Substitutions in a nanobody modelled against a J domain-containing protein

Target, from Betaproteobacteria: MTDYYQTLGVLDQASDVVIHSAYQALSKHHQHILQDSTTSLVEQNQARLDLQAIEQAYQILGDPIKRKEYDSARNHNPYELGKKFGKFFSKFKN

Starting nanobody: QVQLVESGGGLVQAGGSLRLSCAASGSISNVYRMGWYRQAPGKQRELVATITSGGSTNYADSVKGRFTISRDNAKNTVYLQMNSLKPEDTAVYYCRHLIVAAGSVYDYWGQGTQVTVSS

Computed backbone of the complex, before any changes:
């Protein structure tokens, strides 16, 4: 399970504003790739997977309560982190 | 500004191995994604492998099981270990970084390193 802070390219001490700003920039970047008819199928498929990972990370880090839970689990039991938060996206398909 | 320098290319016999390195100048904090791409003469540039700052990797089908991307955070360097090389792997290999900063995504490319695999 990839660390959500690393998924968004931010430090784990980042403010909520920095997290939101990174999420918006990454979302815009990948959405433009998906909307660009000149982009290869391979790159569009990669952008779709990247966007899913970005949305997954922000669903947790963008909510103060869920972020606090994530930080607590991350600091005390990295193994349980992967089990606990990984299940949120096990059925996600695009 | 970020500058990317590839190294480790060269001439190798089929079945051989090479390890490419890509050193980034300056801080690599906020690097969202690193990657390797390649372009053979007369062909479009194609994705080879990517790695996120968290270590998640993705590979082109043509290189799965033979190539491994990795990073060394202490050295600000990304690597591509290429094993069981084939003549079809002959190309210029380019390093790429995507960096998230100040509400923007910045896209950097290296100048490339030649890999030639002889039969």
């Amino acid at each position: 399970m990839t660390d959500y802070y690393q998924t968004l390219g931010v430090l784990d001490q980042a403010s909520d504003v920095v997290i939101h700003s990174a999420y918006q920039a990454l979302s815009k970047h990948h959405q433009h790739i998906l909307q660009d008819s000149t982009t290869s199928l391979v790159e569009q498929n990669q952008a779709r997977l990247d966007l899913q990972a970005i949305e997954q990370a922000y669903q947790i880090l963008g909510d103060p309560i869920k972020r606090k839970e994530y930080d607590s689990a991350r600091n005390h039991n990295p193994y349980e982190l992967g089990k606990k938060f990984g299940k949120f996206f096990s059925k996600f398909k695009n | 500004q970020v500058q990317l320098v590839e190294s480790g290319g060269g001439l190798v016999q089929a079945g051989g191995s090479l390890r490419l390195s890509c050193a980034a100048s300056g801080s690599i904090s906020n690097v969202y994604r690193m990657g390797w791409y390649r372009q053979a003469p007369g062909k479009q540039r194609e994705l080879v492998a990517t790695i996120t700052s968290g270590g998640s990797t993705n590979y082109a089908d043509s290189v799965k099981g033979r190539f491994t991307i990795s990073r060394d955070n202490a050295k600000n360097t990304v690597y591509l270990q290429m094993n069981s090389l084939k003549p079809e792997d002959t190309a210029v290999y380019y390093c790429r970084h995507l960096i998230v900063a100040a509400g923007s995504v910045y896209d950097y490319w290296g100048q490339g390193t030649q890999v030639t695999v002889s039969s």

The site was largely helical. In CDR1, the nanobody's Tyr32 lay against target Leu26 and His30, and Arg33 formed a salt bridge with target Asp50. CDR2 reached target Gln6 and Gln46, while CDR3 covered target Ala22, Ala25, Leu26 and His29. Numbering is sequential along each chain, not by an antibody scheme.

All structures were computed, and every statement about binding is a prediction from a modelled interface, not a measurement. Each mutant was compared with the parent sequence, meaning the best nanobody so far.

1. Y32I, R33K and T50Y had a negative predicted effect. No reliable complex emerged. The substitutions removed the aromatic ring facing target Leu26 and His30, shortened the cation paired with target Asp50, and added bulk near target Gln46. Their individual effects could not be separated.

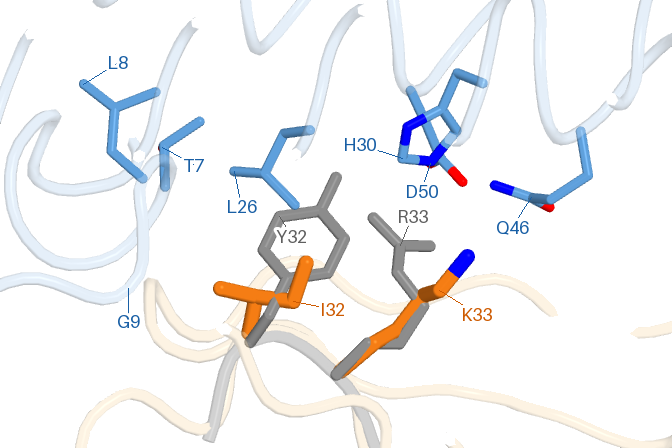
Y32I and R33K overlaid on the parent pose near target Leu26, His30 and Asp50, with old side chains gray, new ones orange and target residues blue. Throughout, dashed lines are the polar contacts of just the one model drawn; a bond that most other predictions lack is treated as absent in the text.

2. For T50H, V100I and V105L, the predicted effect was positive. In CDR2, His50 rested against target Gln46, which threonine had only grazed. In CDR3, Ile100 kept target Leu26 and exchanged Ala22 for Gly9, while Leu105 retained only target His29. The nanobody's Gly103 gained a backbone-to-backbone hydrogen bond with target Ala22, suggesting that the larger aliphatic residues had reseated the loop. This mutant became the parent sequence.

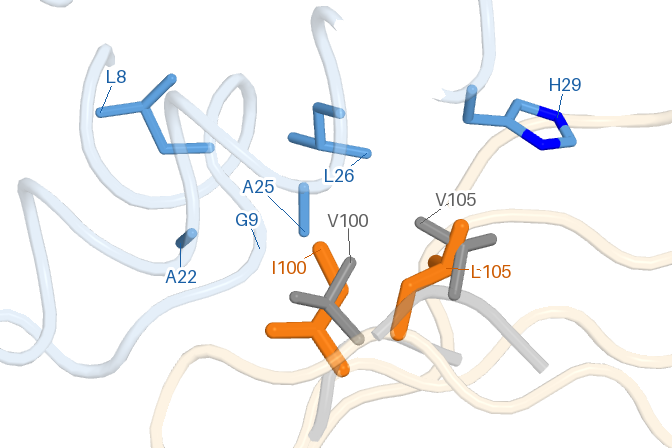
V100I and V105L with target Gly9, Ala22, Leu26 and His29.

3. R33N, S53P and L98Y produced a strongly negative predicted effect. Placement of the nanobody became uncertain. Asn33 lacked the charge for a salt bridge with target Asp50, proline constrained CDR2, and tyrosine enlarged the CDR3 residue touching target His29. Any of these could have contributed.

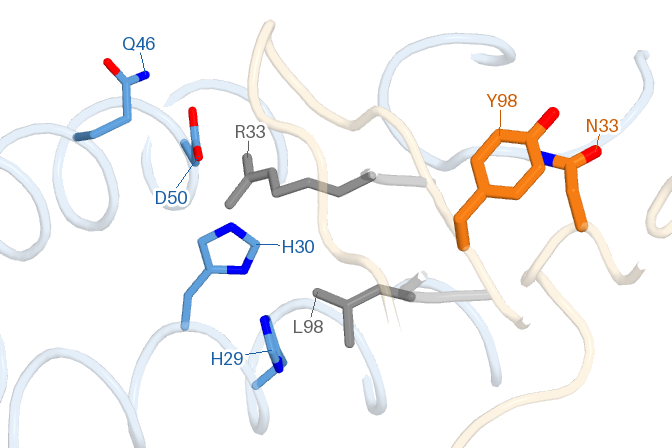
L98Y and R33N with target His29, His30 and Asp50.

4. The predicted effect of I100H, A102V and G103M was neutral. His100 touched target Gly9, Ala22 and Leu26 and hydrogen-bonded to the target's Leu8 backbone, while Val102 remained peripheral. Met103 lay along target His20, Ser21 and Gln24, with a backbone hydrogen bond to Ser21 replacing that to Ala22. The added contacts brought no net gain, and the parent sequence was kept.

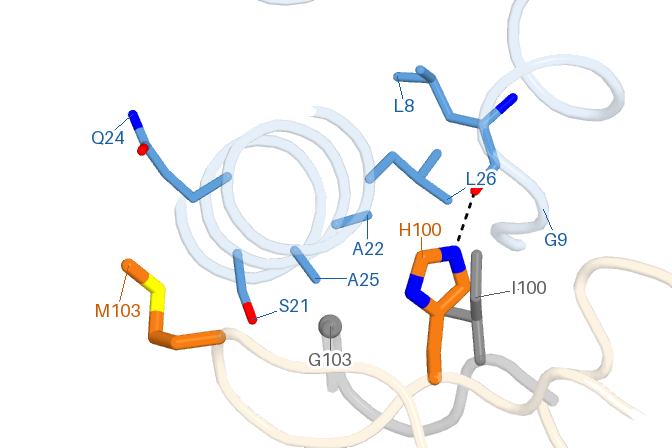
I100H and G103M with target Leu8, Ser21, Ala22, Gln24 and Leu26.

5. Y32A, S53A and I100V were strongly negative in predicted effect. The model found no dependable pose. Alanine removed the ring that touched target Leu26 and hydrogen-bonded to target His30, and valine shortened the other side chain on Leu26, plausibly leaving that hydrophobic residue poorly covered. Ser53 had made little contact.

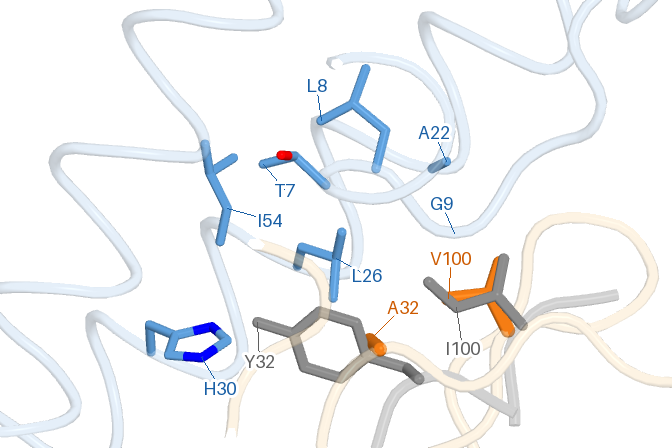
I100V and Y32A with target Gly9, Leu26 and His30.

6. H50T, S53G and A101R had a positive predicted effect. The contacts did not explain it: Thr50 gave up most of the packing against target Gln46, and neither Gly53 nor Arg101 touched the target consistently. Glycine may have eased the CDR2 turn. All three substitutions were carried forward.

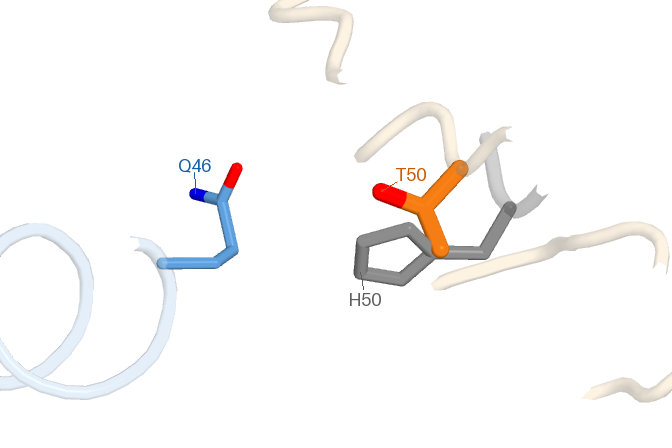
H50T with target Gln46.

7. With T57N, L98P and G103T, the predicted effect was strongly negative. No trustworthy pose was obtained. Thr57 had lain clear of the target, but Leu98 had touched target His29 and Gly103 had bonded to the target's Ala22 backbone. Proline and β-branched threonine both restrict the main chain and may have distorted CDR3.

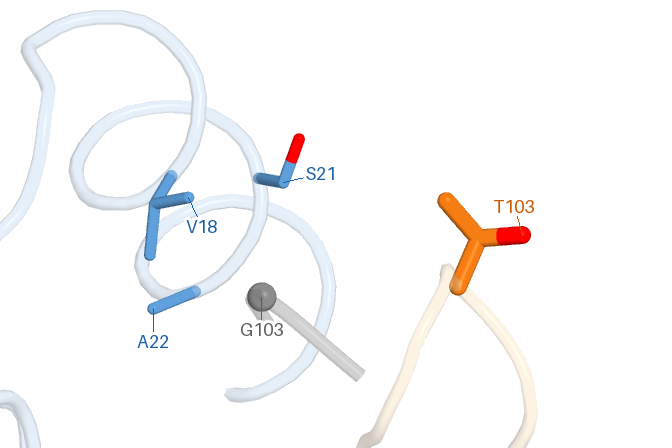
G103T overlaid on the parent pose near target Val18, Ser21 and Ala22.

8. Y32F, R33S, T50H and G54A gave a positive predicted effect. Phe32 lost tyrosine's hydrogen bond to target His30 but, beyond Leu26 and His30, now reached target Thr7, Leu8, Asp50 and Ile54. Ser33 abandoned the salt bridge to target Asp50 and a hydrogen bond to His30. Removing the hydroxyl and the long neighbouring arginine probably let the ring settle into a largely hydrophobic pocket.

His50 hydrogen-bonded to target Gln46, while Ala54 only brushed target Gln6 and Thr7. The framework also engaged, with Tyr37, Leu47 and Ala60 meeting target Glu43, Gln46 and Val42, respectively. This mutant became the parent sequence.

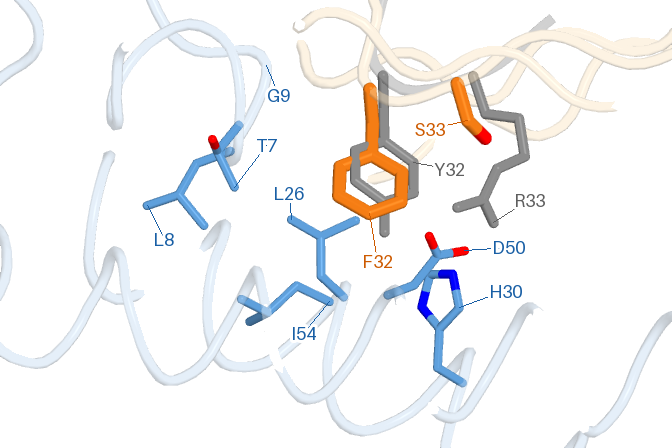
Y32F and R33S with target Thr7, Leu8, Leu26, His30, Asp50 and Ile54.

9. The predicted effect of S29F, M34T and A54I was positive. Ile54 lay against target Gln6, which alanine had scarcely reached. CDR1 positions 29 and 34 made no lasting target contact before or after, yet the nanobody's Asn30 gained contact with target Gly9 and Val10, perhaps through a change in loop shape. All three substitutions were retained.

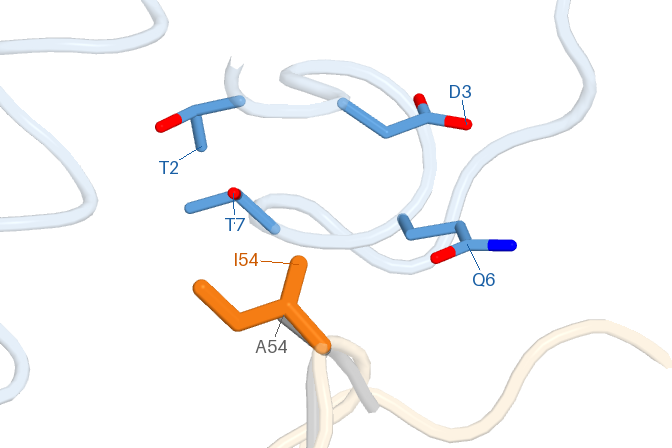
A54I with target Thr2, Asp3, Gln6 and Thr7.

10. V31L, F32Y, N58H and D107N had a strongly negative predicted effect. The complex could not be modelled reliably. Tyr32 brought a hydroxyl back to the pocket around target Leu8, Leu26 and Ile54, and His58 replaced a hydrogen-bond partner of target Gln46. Val31 and Asp107 had been marginal contacts, making those substitutions less likely causes.

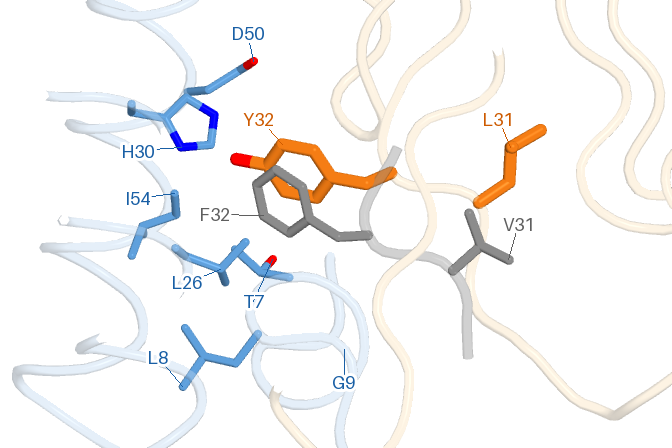
F32Y and V31L with target Leu8, Gly9, Leu26 and Ile54.

11. For N30S, G53T and G103Y, the predicted effect was strongly negative. No pose was well supported. Asn30 had lain along target Gly9, Val10 and Leu11 and hydrogen-bonded to the Val10 backbone, which the shorter serine might not reach. Replacing glycines in CDR2 and CDR3 also added bulk near target Gln6 and Ala22.

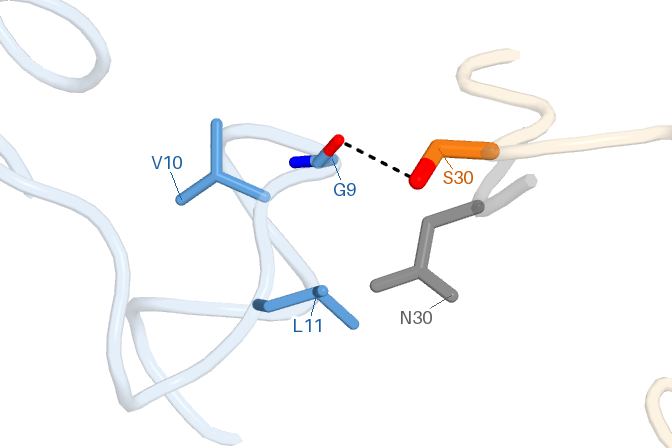
N30S with target Gly9, Val10 and Leu11.

12. N58F, L98Y, I100S and G103M were strongly negative in predicted effect. The binding mode was left unresolved. Phe58 could not hydrogen-bond to target Gln46, Tyr98 added bulk by target His29, and small, polar Ser100 was poorly suited to replace isoleucine against target Gly9, Val10, Ala22 and Leu26. Met103 had been tolerated in mutant 4, although in a different background.

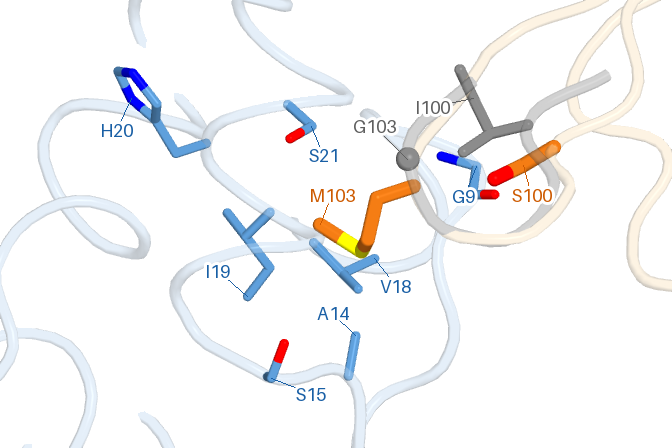
I100S and G103M overlaid on the parent pose near target Gly9, Val18, His20 and Ser21.

13. A strongly negative predicted effect followed G53N, N58S and L105F. The nanobody had no credible placement. Asn53 reduced the freedom of CDR2, Ser58 shortened the hydrogen-bond partner of target Gln46, and the rigid Phe105 ring may have fitted less well than leucine against target Ala25 and His29.

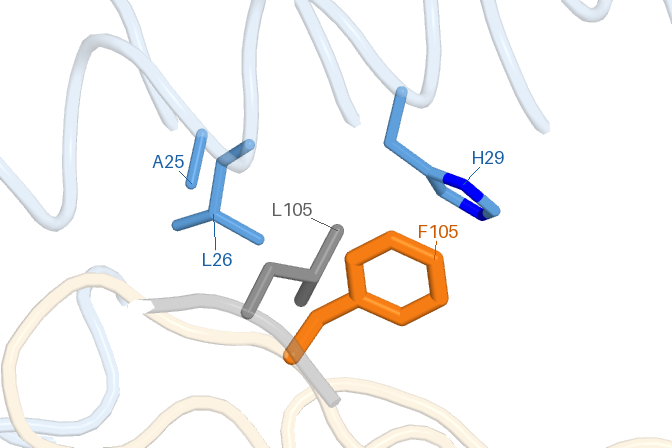
L105F with target Ala25, Leu26 and His29.

14. H50T, I54A and I100L had a strongly negative predicted effect. The model did not settle on a pose. Thr50 and Ala54, both present in earlier parent sequences, had only grazed target Gln46 and Gln6, and Leu100 altered the branching against target Ala22 and Leu26. H50T had accompanied a gain in mutant 6, so any cost of it probably depended on context.

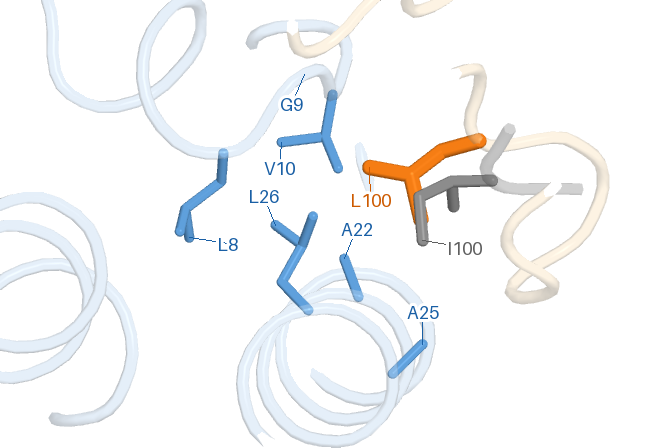
I100L with target Gly9, Val10, Ala22 and Leu26.

15. The predicted effect of G53F, I54F and L98I was strongly negative. The pose shifted: Phe53 met target Thr2 and Gln6, Phe54 left Gln6 for target Ala53, and Ile98 stayed on target His29. Leu105 gained target Leu26, but Asn30, Phe32 and Tyr37 lost target Val10, Leu8 and Glu43, respectively. The adjacent CDR2 rings may have levered the nanobody away from those contacts.

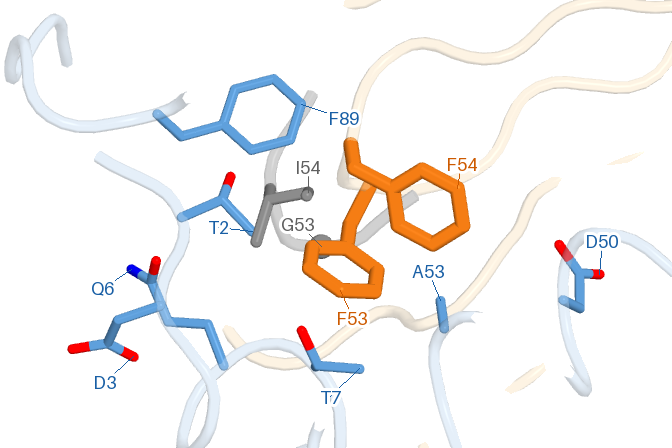
I54F and G53F with target Thr2, Gln6 and Ala53.

16. N30R, F32Y and A102L produced a strongly negative predicted effect. Arg30 touched target Gln6 and Gly9 but lost Val10, Leu11 and the backbone hydrogen bond. Tyr32 kept only target Leu26 and His30, consistent with its hydroxyl hindering deeper entry, and Leu102 stayed peripheral. Elsewhere, His50 lost its hydrogen bond to target Gln46, and Ala60 and Ile100 parted from target Val42 and Ala22.

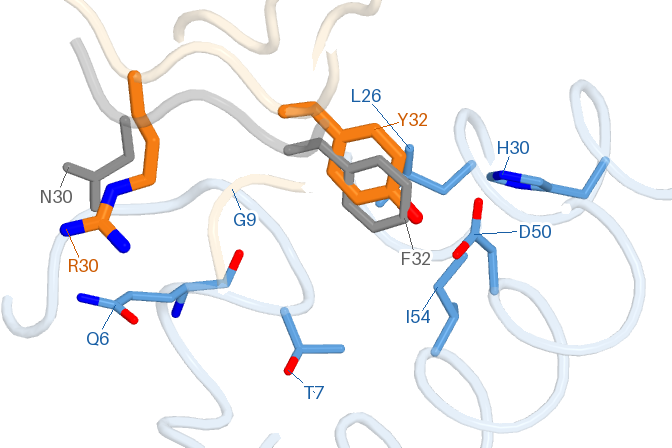
F32Y and N30R with target Gln6, Gly9, Leu26 and His30.

17. With F32H, R96N and L105F, the predicted effect was strongly negative. No convincing complex was found. His32 offered a smaller, polar ring to the mostly hydrophobic pocket. In CDR3, Asn96 was probably too short to keep arginine's hydrogen bond to target His29, and Phe105 added bulk beside that same residue.

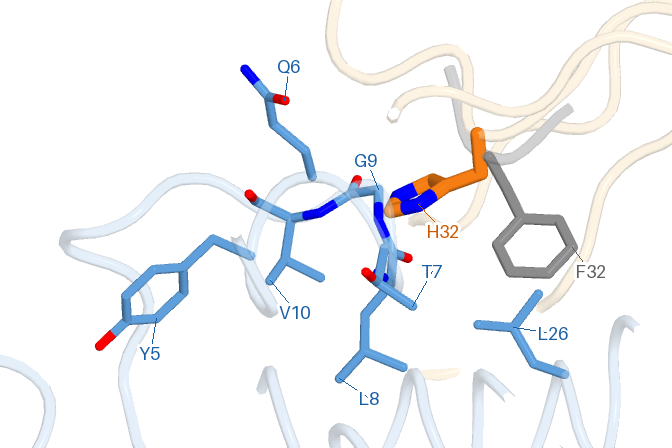
F32H overlaid on the parent pose near target Thr7, Leu8, Gly9 and Leu26.

18. A102Q, G103N, L105K and D107H had a strongly negative predicted effect. The pose was again uncertain. Lys105 put a charge where leucine had covered target Ala25 and His29, and Asn103 may have disturbed the backbone bond to target Ala22. Ala102 and Asp107 had contributed little contact.

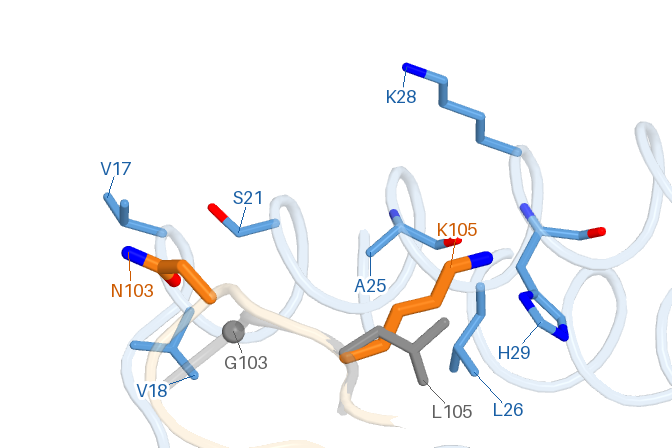
L105K and G103N with target Ser21, Ala25, Leu26 and His29.

Mutant 9 was the best overall, with a confidently modelled interface and predicted binding far better than at the start. It carried S29F, Y32F, R33S, M34T, T50H, S53G, G54I, V100I, A101R and V105L.

Final nanobody: QVQLVESGGGLVQAGGSLRLSCAASGSIFNVFSTGWYRQAPGKQRELVAHITGIGSTNYADSVKGRFTISRDNAKNTVYLQMNSLKPEDTAVYYCRHLIIRAGSLYDYWGQGTQVTVSS

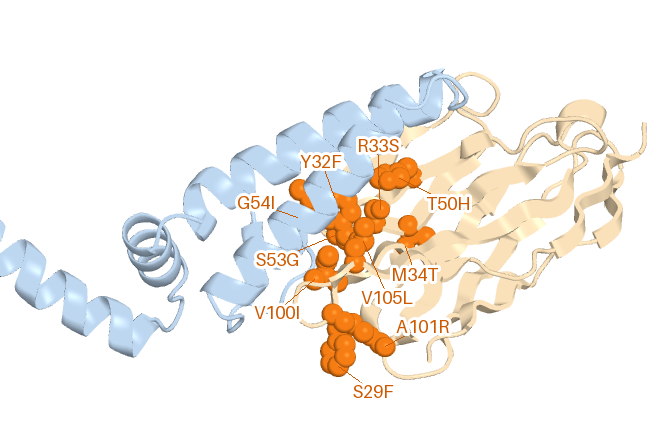
The whole final complex, with the target pale blue, the nanobody pale orange and side chains differing from the start as orange spheres.

The predictions favored a nonpolar ring, Phe32, in the pocket around target Leu8, Leu26 and Ile54, with small Ser33 beside it; the original salt bridge was dispensable. They favored aliphatic Leu98, Ile100 and Leu105 along the target's Ala22–His29 helix, with Gly103 bonding to its backbone. Hydrogen bonds came from Asn30 to the target's Val10 backbone, His50 and Asn58 to target Gln46, and Arg96 to target His29. Ile54 covered target Gln6, and framework Tyr37, Leu47 and Ala60 extended the interface around target Val42 and Glu43.

The predictions disfavored polar or smaller replacements for Phe32, added bulk at nanobody position 53, proline or aromatic residues at 98, and phenylalanine or lysine at 105. Because substitutions were always made in combination, these preferences remained inferences.